The target is a thermonuclease family protein from Phenylobacterium sp., possibly a single domain of it: MPSYLGKGKTFSGPVTYVGDADSLCVAVGGRAPENLVEVRVADFYGPEINAPGGRDGKATLERIVKDRHVVCTAGRRSYDRVVATCRLGGVTIGDLMRGAGVEEGGNGR

The starting binder is a nanobody, numbered sequentially along its chain: QVQLQESGGGLVQAGGSLRLSCAASGNSISNSNVGWYRQAPGKEREFVAAIGSGGSTNYADSVKGRFTISRDNAKNTVYLQMNSLKPEDTAVYYCASGILLYWGQGTQVTVSS

This is the structural model for those sequences.
């Protein structure tokens, strides 16, 4: 992950991997693996992978974003991830997931 | 391939009601999740409501208690009943099935005070 990505910085690129219903990896410019940004989606509280709806949530996010170009605004870092609001076609990923029928789990609002 | 067409928008006074329709053609949407989104001038498109294939519903906090999403699988159509409309609900409304690959033209809703 590029060391220059701090709060308020924008980054963009294809989604190369979806970890679960609110985690993904964005490839930015540069060389692998340093060009990979691990993202926790800021505006969606997806179900845990092993809880009800977890695997369906992951699969839904994959169908929406995998290999697609997203634009993200970095928030805080969380361990080895950045918490970010990411948009596909001007709509946040959280809203895309809600419109696709994925229920929020855990800290769902 | 499914094609979705929004209709039912218009001009309405605050406190009034409208019913939007999302008619599908090409394939059945009975096994699909369908969502409504809206975009006000100068704002980003945002989630409004969704209905799952099993009938479960989800609403944005800003519309809960005022909007009701429903589906009629025999007509291959999803509805958004909008009651107690406010000027803040003014937007172009879009429907989308499951995966959002393409947006249609939408239907304009204008709520006057």

Every structure and binding effect described here is a computer prediction, not a measurement.

What do p.Asn33Gln and p.Ala50Phe do to the nanobody, whose Asn33 in CDR1 hydrogen-bonds to the backbone of target Ala100 and whose Ala50 in CDR2 rests against target Gly99? Predicted binding is greatly reduced, and the pair is dropped. No reliable complex emerges; the larger side chains may crowd this close approach to the end of a target helix.

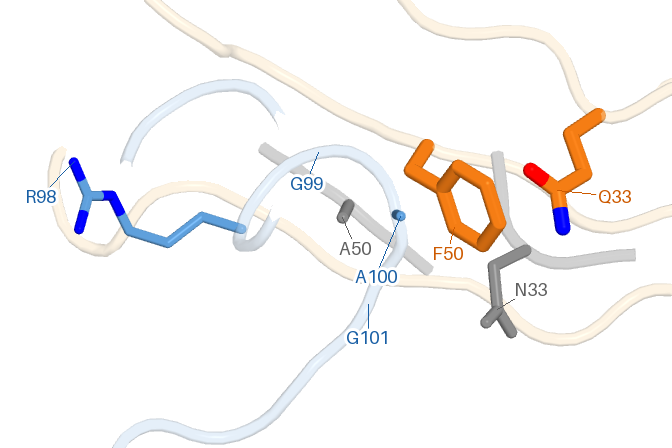
Binder p.Ala50Phe and p.Asn33Gln are shown by target Arg98 to Gly101, with old side chains gray, new ones orange and target residues blue. Only one of the repeated predictions is pictured each time, with dashes for its possible hydrogen bonds; some don't hold up in repeat predictions, and the text doesn't count them.

How about p.Ser56Arg and p.Leu100Asp, given that CDR2 Ser56 only grazes target Glu103 and CDR3 Leu100 has no lasting contact? Predicted binding is improved, making this the best design so far. Arg56 forms a salt bridge with target Glu103, the likely source of the gain, since Asp100 finds no steady partner. Binder Glu44 meanwhile trades its salt bridge with target Arg87 for contact with target Gly90.

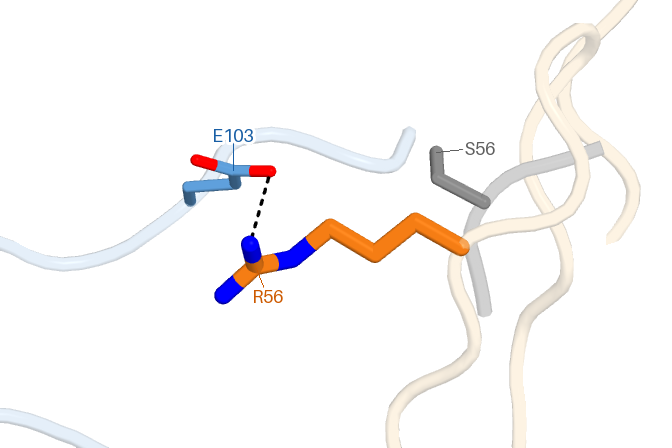
Binder p.Ser56Arg is shown with target Glu103.

What follows from p.Asn58Asp and p.Ile99Arg, where CDR2 Asn58 brushes target Arg98 and CDR3 Ile99 leans on target Arg63? The variant scores far below the best design so far. Its placement is uncertain, but an arginine at binder position 99 could plausibly be repelled by target Arg63.

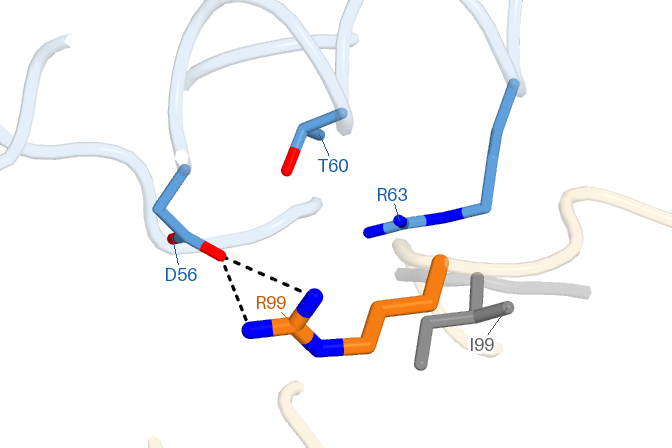
Binder p.Ile99Arg is shown with target Asp56, Thr60 and Arg63.

Do p.Tyr59Asn and p.Leu101Pro matter, when CDR2 Tyr59 has no regular partner and CDR3 Leu101 sits against target Leu96? Predicted binding is essentially unchanged, and neither is kept. Asn59 makes no stable contact, and Pro101 only skims target Leu96. Binder Glu44 regains its salt bridge with target Arg87, perhaps offsetting the lost packing.

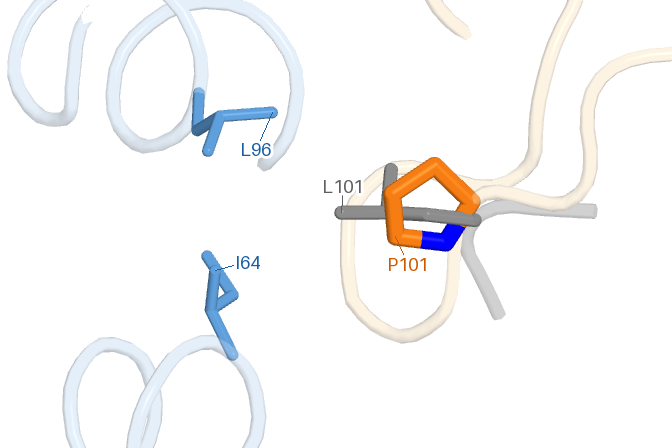
Binder p.Leu101Pro is shown with target Ile64 and Leu96.

What if p.Ala50Gln and p.Arg56Asn replace the alanine against target Gly99 and the arginine paired with target Glu103? Together they are expected to hurt badly. The model finds no convincing arrangement. Asparagine cannot form the salt bridge, and glutamine may fit poorly in the alanine's space.

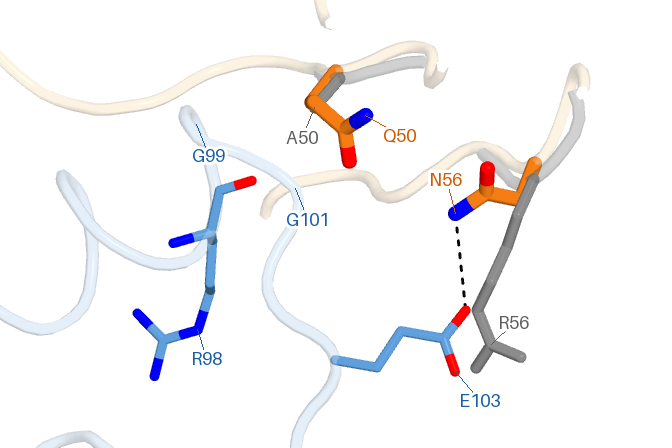
Binder p.Ala50Gln and p.Arg56Asn are shown with target Arg98, Gly99, Gly101 and Glu103.

How does the nanobody respond to p.Arg56Ser and p.Ile99Asp, at the residues meeting target Glu103 and Arg63, respectively? It becomes a poorer predicted binder, with no dependable pose. Aspartate might seem a natural partner for target Arg63, but any attraction apparently fails to make up for losing both a salt bridge and a hydrophobic side chain.

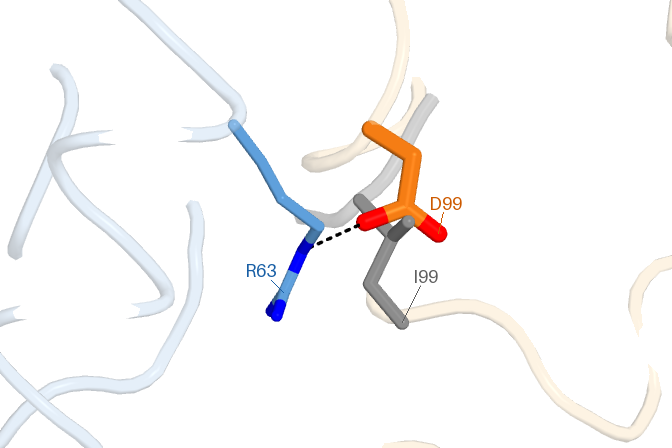
Binder p.Ile99Asp is shown with target Arg63.

And p.Gly54Asn with p.Ile99Val, changing a CDR2 glycine without steady contacts and the isoleucine against target Arg63? This is a better predicted binder and becomes the best design so far. Val99 touches target Ile64 as well as Arg63, suggesting a snugger fit against that helix. Asn54 has no lasting contact, though an indirect contribution cannot be excluded.

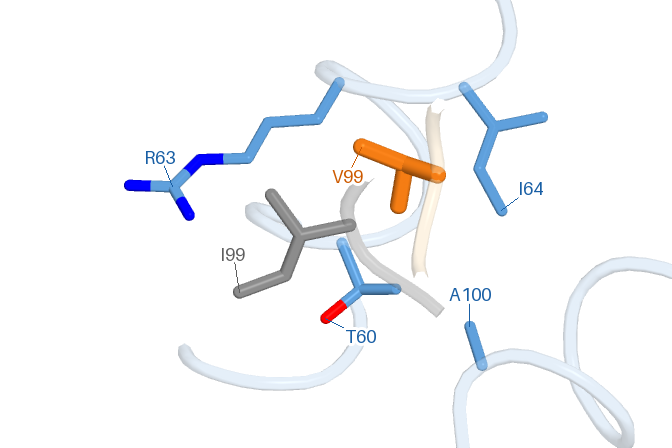
Binder p.Ile99Val is shown with target Thr60, Arg63, Ile64 and Ala100.

What happens with p.Arg56Ser and p.Val99Ile, which restore the starting residues at the bridge to target Glu103 and the contact with target Arg63 and Ile64? Predicted binding is sharply reduced, and no trustworthy complex forms. The mutations probably undo the gains of both accepted rounds, and the remaining binder Asn54 and Asp100 do not compensate.

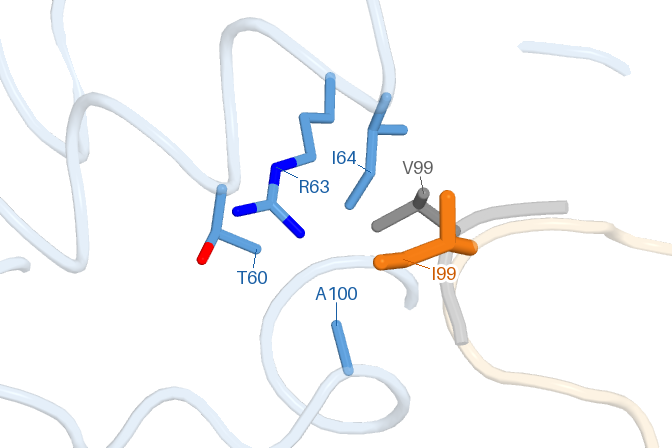
Binder p.Val99Ile is shown with target Thr60, Arg63, Ile64 and Ala100.

Where do p.Arg56Leu and p.Leu101Met lead, with Arg56 bridging to target Glu103 and Leu101 now nestled against target Leu88 and Leu96? The variant scores well below the best design so far and has no settled pose. Leucine cannot pair with a charge, and flexible methionine may suit the two target leucines less well, but the effects cannot be separated.

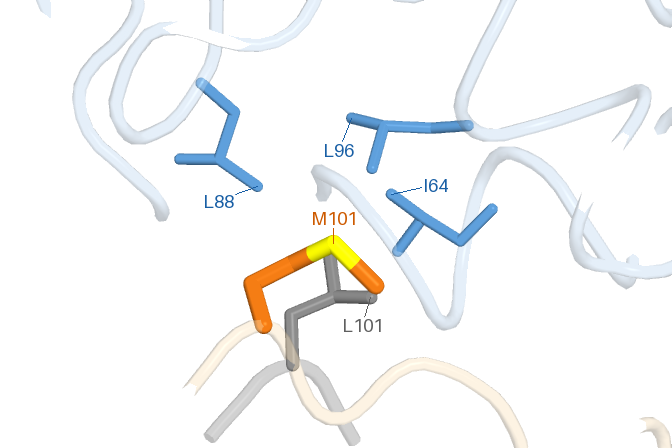
Binder p.Leu101Met is shown with target Ile64, Leu88 and Leu96.

What about p.Val99Ile and p.Leu101Ile, at the CDR3 residues touching target Arg63 and Ile64, and target Leu88 and Leu96, respectively? These are expected to hurt considerably. Ile99 retains only target Arg63, Ile101 hardly reaches target Leu96, and binder Tyr37 loses target Val91. Side-chain shape seems to matter here, since both replacements are still hydrophobic.

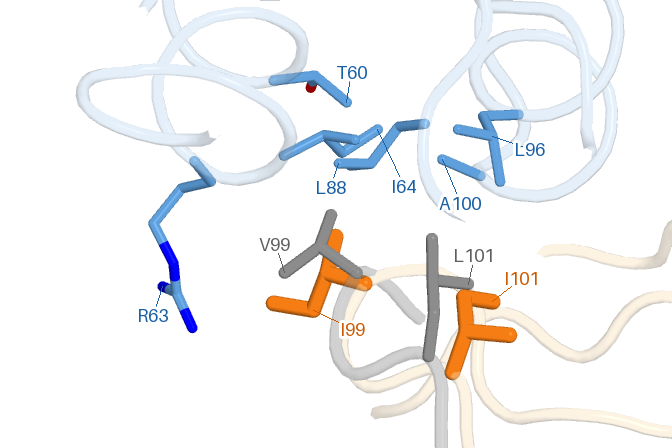
Binder p.Val99Ile and p.Leu101Ile are shown with target Thr60, Arg63, Ile64, Leu88, Leu96 and Ala100.

How do p.Asn33Gly and p.Ala50His fare, replacing the hydrogen-bond partner of target Ala100 and the alanine beside target Gly99? Predicted binding is about the same, so the pair is not adopted. Gly33 has no steady contact, while His50 lies against target Ala100 and Gly101. Removing one side chain may make room for the other.

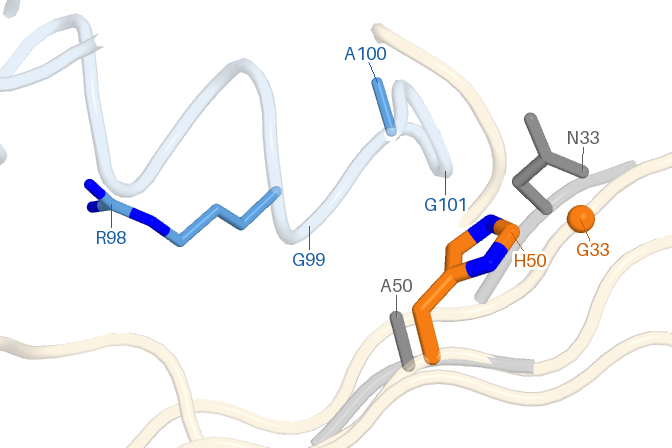
Binder p.Ala50His and p.Asn33Gly are shown with target Arg98 to Gly101.

What is the effect of p.Asn33Leu, p.Arg56Ser and p.Leu101Lys, whose original residues meet target Ala100, Glu103 and the Leu88 and Leu96 pair, respectively? Predicted binding is heavily reduced, with no credible placement. The new side chains cannot make the old hydrogen bond or salt bridge, and lysine brings charge to a greasy patch; any of these could contribute.

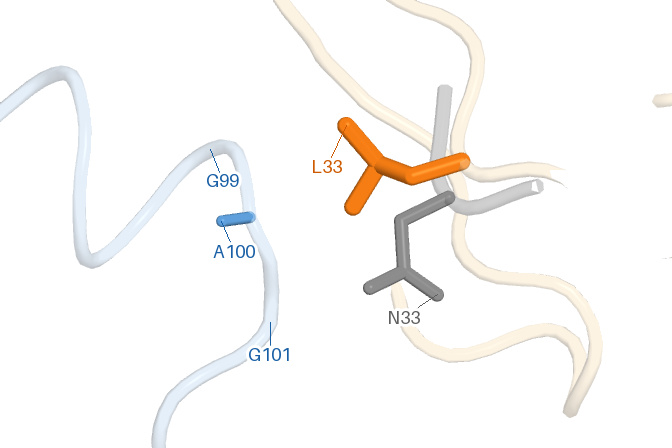
Binder p.Asn33Leu is shown with target Gly99, Ala100 and Gly101.

Suppose p.Arg56Ser, p.Val99Asp and p.Leu101Lys come together, altering the partners of target Glu103, of Arg63 and Ile64, and of Leu88 and Leu96: what then? The result is a much poorer predicted binder, with an unresolved pose. Two charges facing largely hydrophobic surface probably compound the loss of the salt bridge.

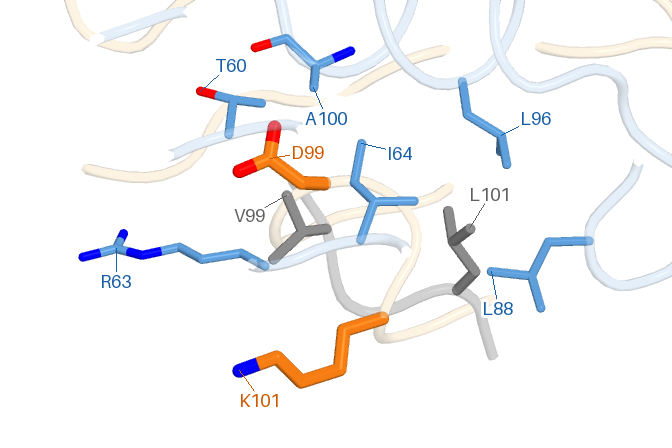
Binder p.Leu101Lys and p.Val99Asp, overlaid on the earlier pose, are shown with target Thr60, Arg63, Ile64, Leu88, Leu96 and Ala100.

What comes of p.Asn33Arg and p.Val99Leu, where Asn33 bonds to target Ala100 and Val99 contacts target Arg63 and Ile64? The pair is expected to hurt. Arg33 hydrogen-bonds to the backbone of target Gly99 while still touching Ala100, and Leu99 keeps both of valine's partners. The contacts offer no clear explanation for the decline.

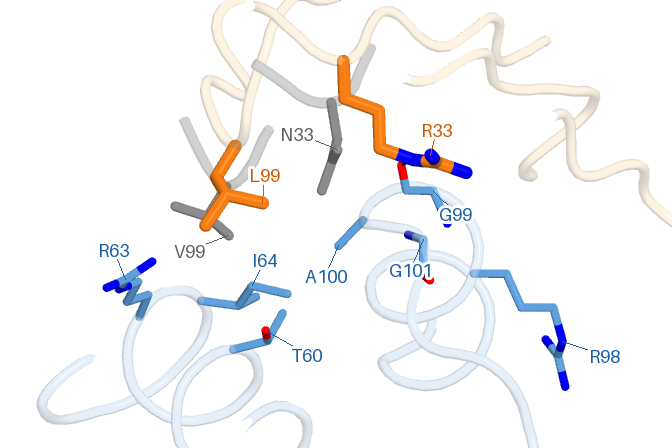
Binder p.Val99Leu and p.Asn33Arg are shown with target Thr60, Arg63, Ile64 and Arg98 to Gly101.

How do p.Arg56Asn and p.Val99Tyr compare with the arginine bridging to target Glu103 and the valine against target Arg63 and Ile64? They score below the best design so far. Asn56 scarcely meets target Glu103, and Tyr99 contacts target Thr60 and Arg63 but loses Ile64. The ring's contacts seem insufficient to replace those given up.

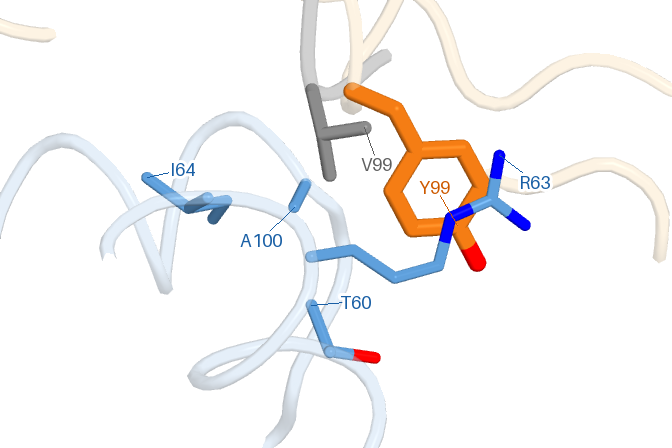
Binder p.Val99Tyr is shown with target Thr60, Arg63, Ile64 and Ala100.

What do p.Asn33Arg and p.Arg56Gly bring, in place of the residues bonded to target Ala100 and Glu103? Predicted binding is greatly reduced, and the model cannot place the nanobody with confidence. An arginine in CDR1 apparently does not, by itself, make up for the one removed from CDR2.

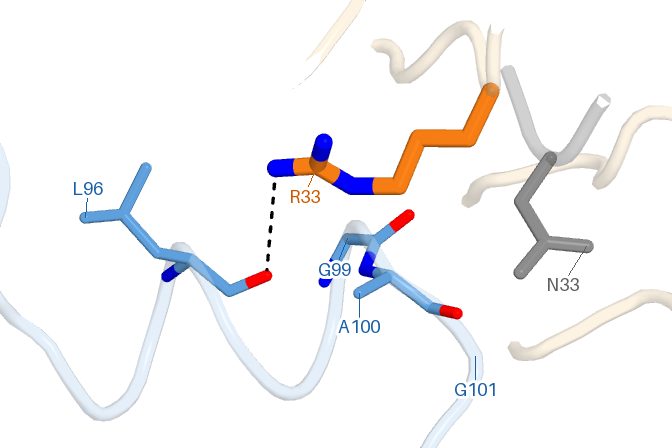
Binder p.Asn33Arg is shown with target Leu96, Gly99, Ala100 and Gly101.

And what of p.Asn33Arg, p.Arg56Ser and p.Val99Trp, at the sites meeting target Ala100, Glu103, and Arg63 with Ile64, respectively? Predicted binding is greatly improved, and all three enter the best design so far. The pose shifts, with Trp99 spanning target Arg63, Ile64, Leu96 and Ala100. Arg33 hydrogen-bonds to the backbone of target Gly99, while Ser56 has no steady partner.

Binder Asp100 gains a salt bridge with target Arg68, binder Arg45 bonds to the backbone of target Gly89, and binder Asn58 meets target Gly99. Binder Phe47 and Ala50 give up some packing. The broad tryptophan ring, reaching across two helices, is the likeliest driver, since Arg33 and Ser56 each appeared in poorer variants, but no round isolates it.

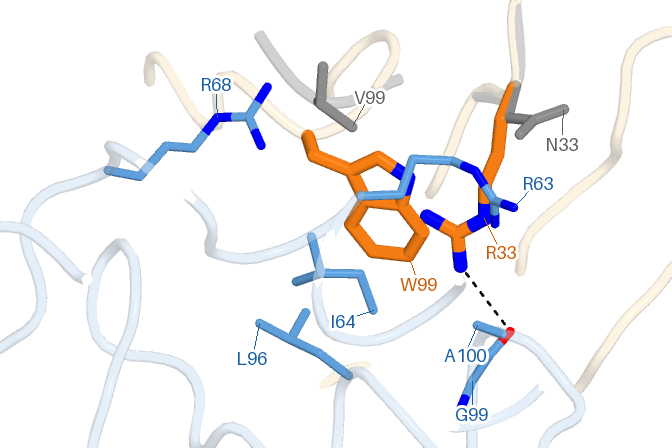
Binder p.Val99Trp and p.Asn33Arg, with the old binder overlaid on the new pose, are shown with target Arg63, Ile64, Arg68, Leu96, Gly99 and Ala100.

What happens under p.Asn58Ser, p.Asp100Pro and p.Leu101Tyr, when Asn58 touches target Gly99, Asp100 pairs with target Arg68, and Leu101 lies against target Leu88 and Leu96? The variant is a far poorer predicted binder. The pose moves: Ser58 just brushes target Arg98, Pro100 and Tyr101 hold no steady contacts, and binder Trp99 loses target Ala100. New contacts from binder Arg33 and Tyr37 apparently cannot offset the weakened CDR3 grip.

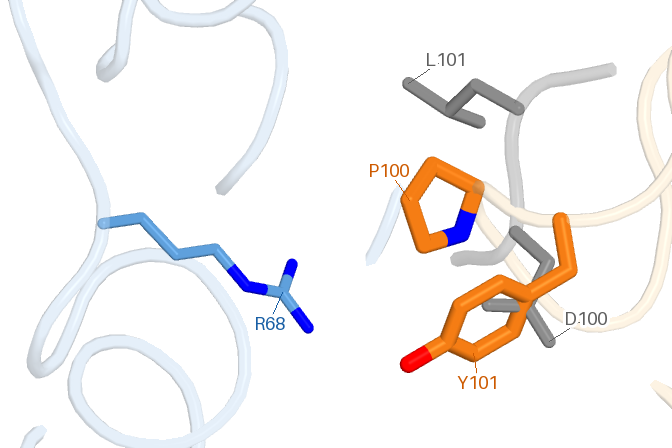
Binder p.Leu101Tyr and p.Asp100Pro, with the old binder overlaid on the new pose, are shown with target Arg68.

How do p.Ala50Val and p.Leu101Ile play out, with Ala50 now only grazing target Gly99 and Leu101 against target Leu88 and Leu96? They are expected to hurt severely, and no reliable complex emerges. Isoleucine may again fit the leucine patch poorly, though valine could share the blame.

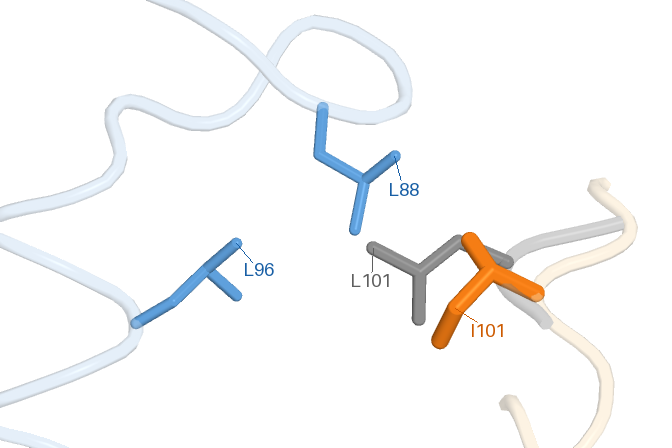
Binder p.Leu101Ile, overlaid on the earlier pose, is shown with target Leu88 and Leu96.

Which design is best overall? It carries p.Asn33Arg, p.Gly54Asn, p.Ile99Trp and p.Leu100Asp relative to the start, with position 56 back at serine. It is a far better predicted binder than the starting nanobody, with a confidently modelled interface: QVQLQESGGGLVQAGGSLRLSCAASGNSISNSRVGWYRQAPGKEREFVAAIGSNGSTNYADSVKGRFTISRDNAKNTVYLQMNSLKPEDTAVYYCASGWDLYWGQGTQVTVSS

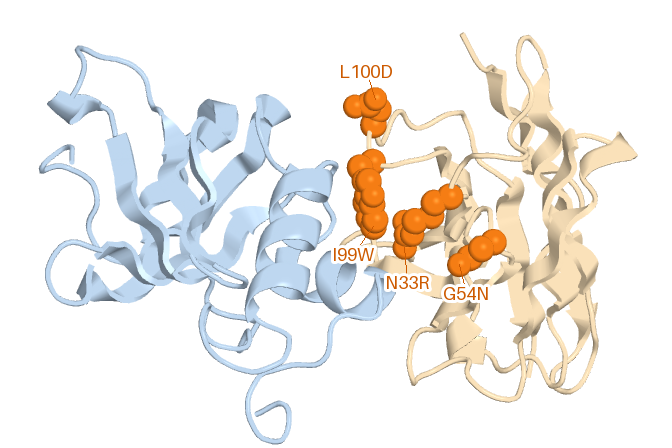
The final complex shows the target in pale blue and the binder in pale orange, with side chains that differ from the start as orange spheres.

So what does this target want from a binder? The predictions favor hydrophobic CDR3 side chains of the appropriate shape: tryptophan at position 99 across target Arg63, Ile64, Leu96 and Ala100, and leucine at 101 against target Leu88 and Leu96. Between them, aspartate at 100 pairs with target Arg68. Binder Arg33 and Asn58 meet target Gly99, while Arg56 appears valuable only in the earlier pose.

The framework supplies the rest of the modelled interface, although it was never mutated. Binder Tyr37 covers target Val91 and Leu96, binder Glu44 pairs with target Arg87, binder Arg45 and Trp103 hydrogen-bond to the backbone of target Gly89, and the backbone of binder Phe47 bonds to target Asp95.

The predictions disfavor charge at binder positions 99 and 101, isoleucine at 101, and larger residues at 50, where only histidine alongside Gly33 is tolerated. Because the mutations always come in groups, these preferences remain inferences.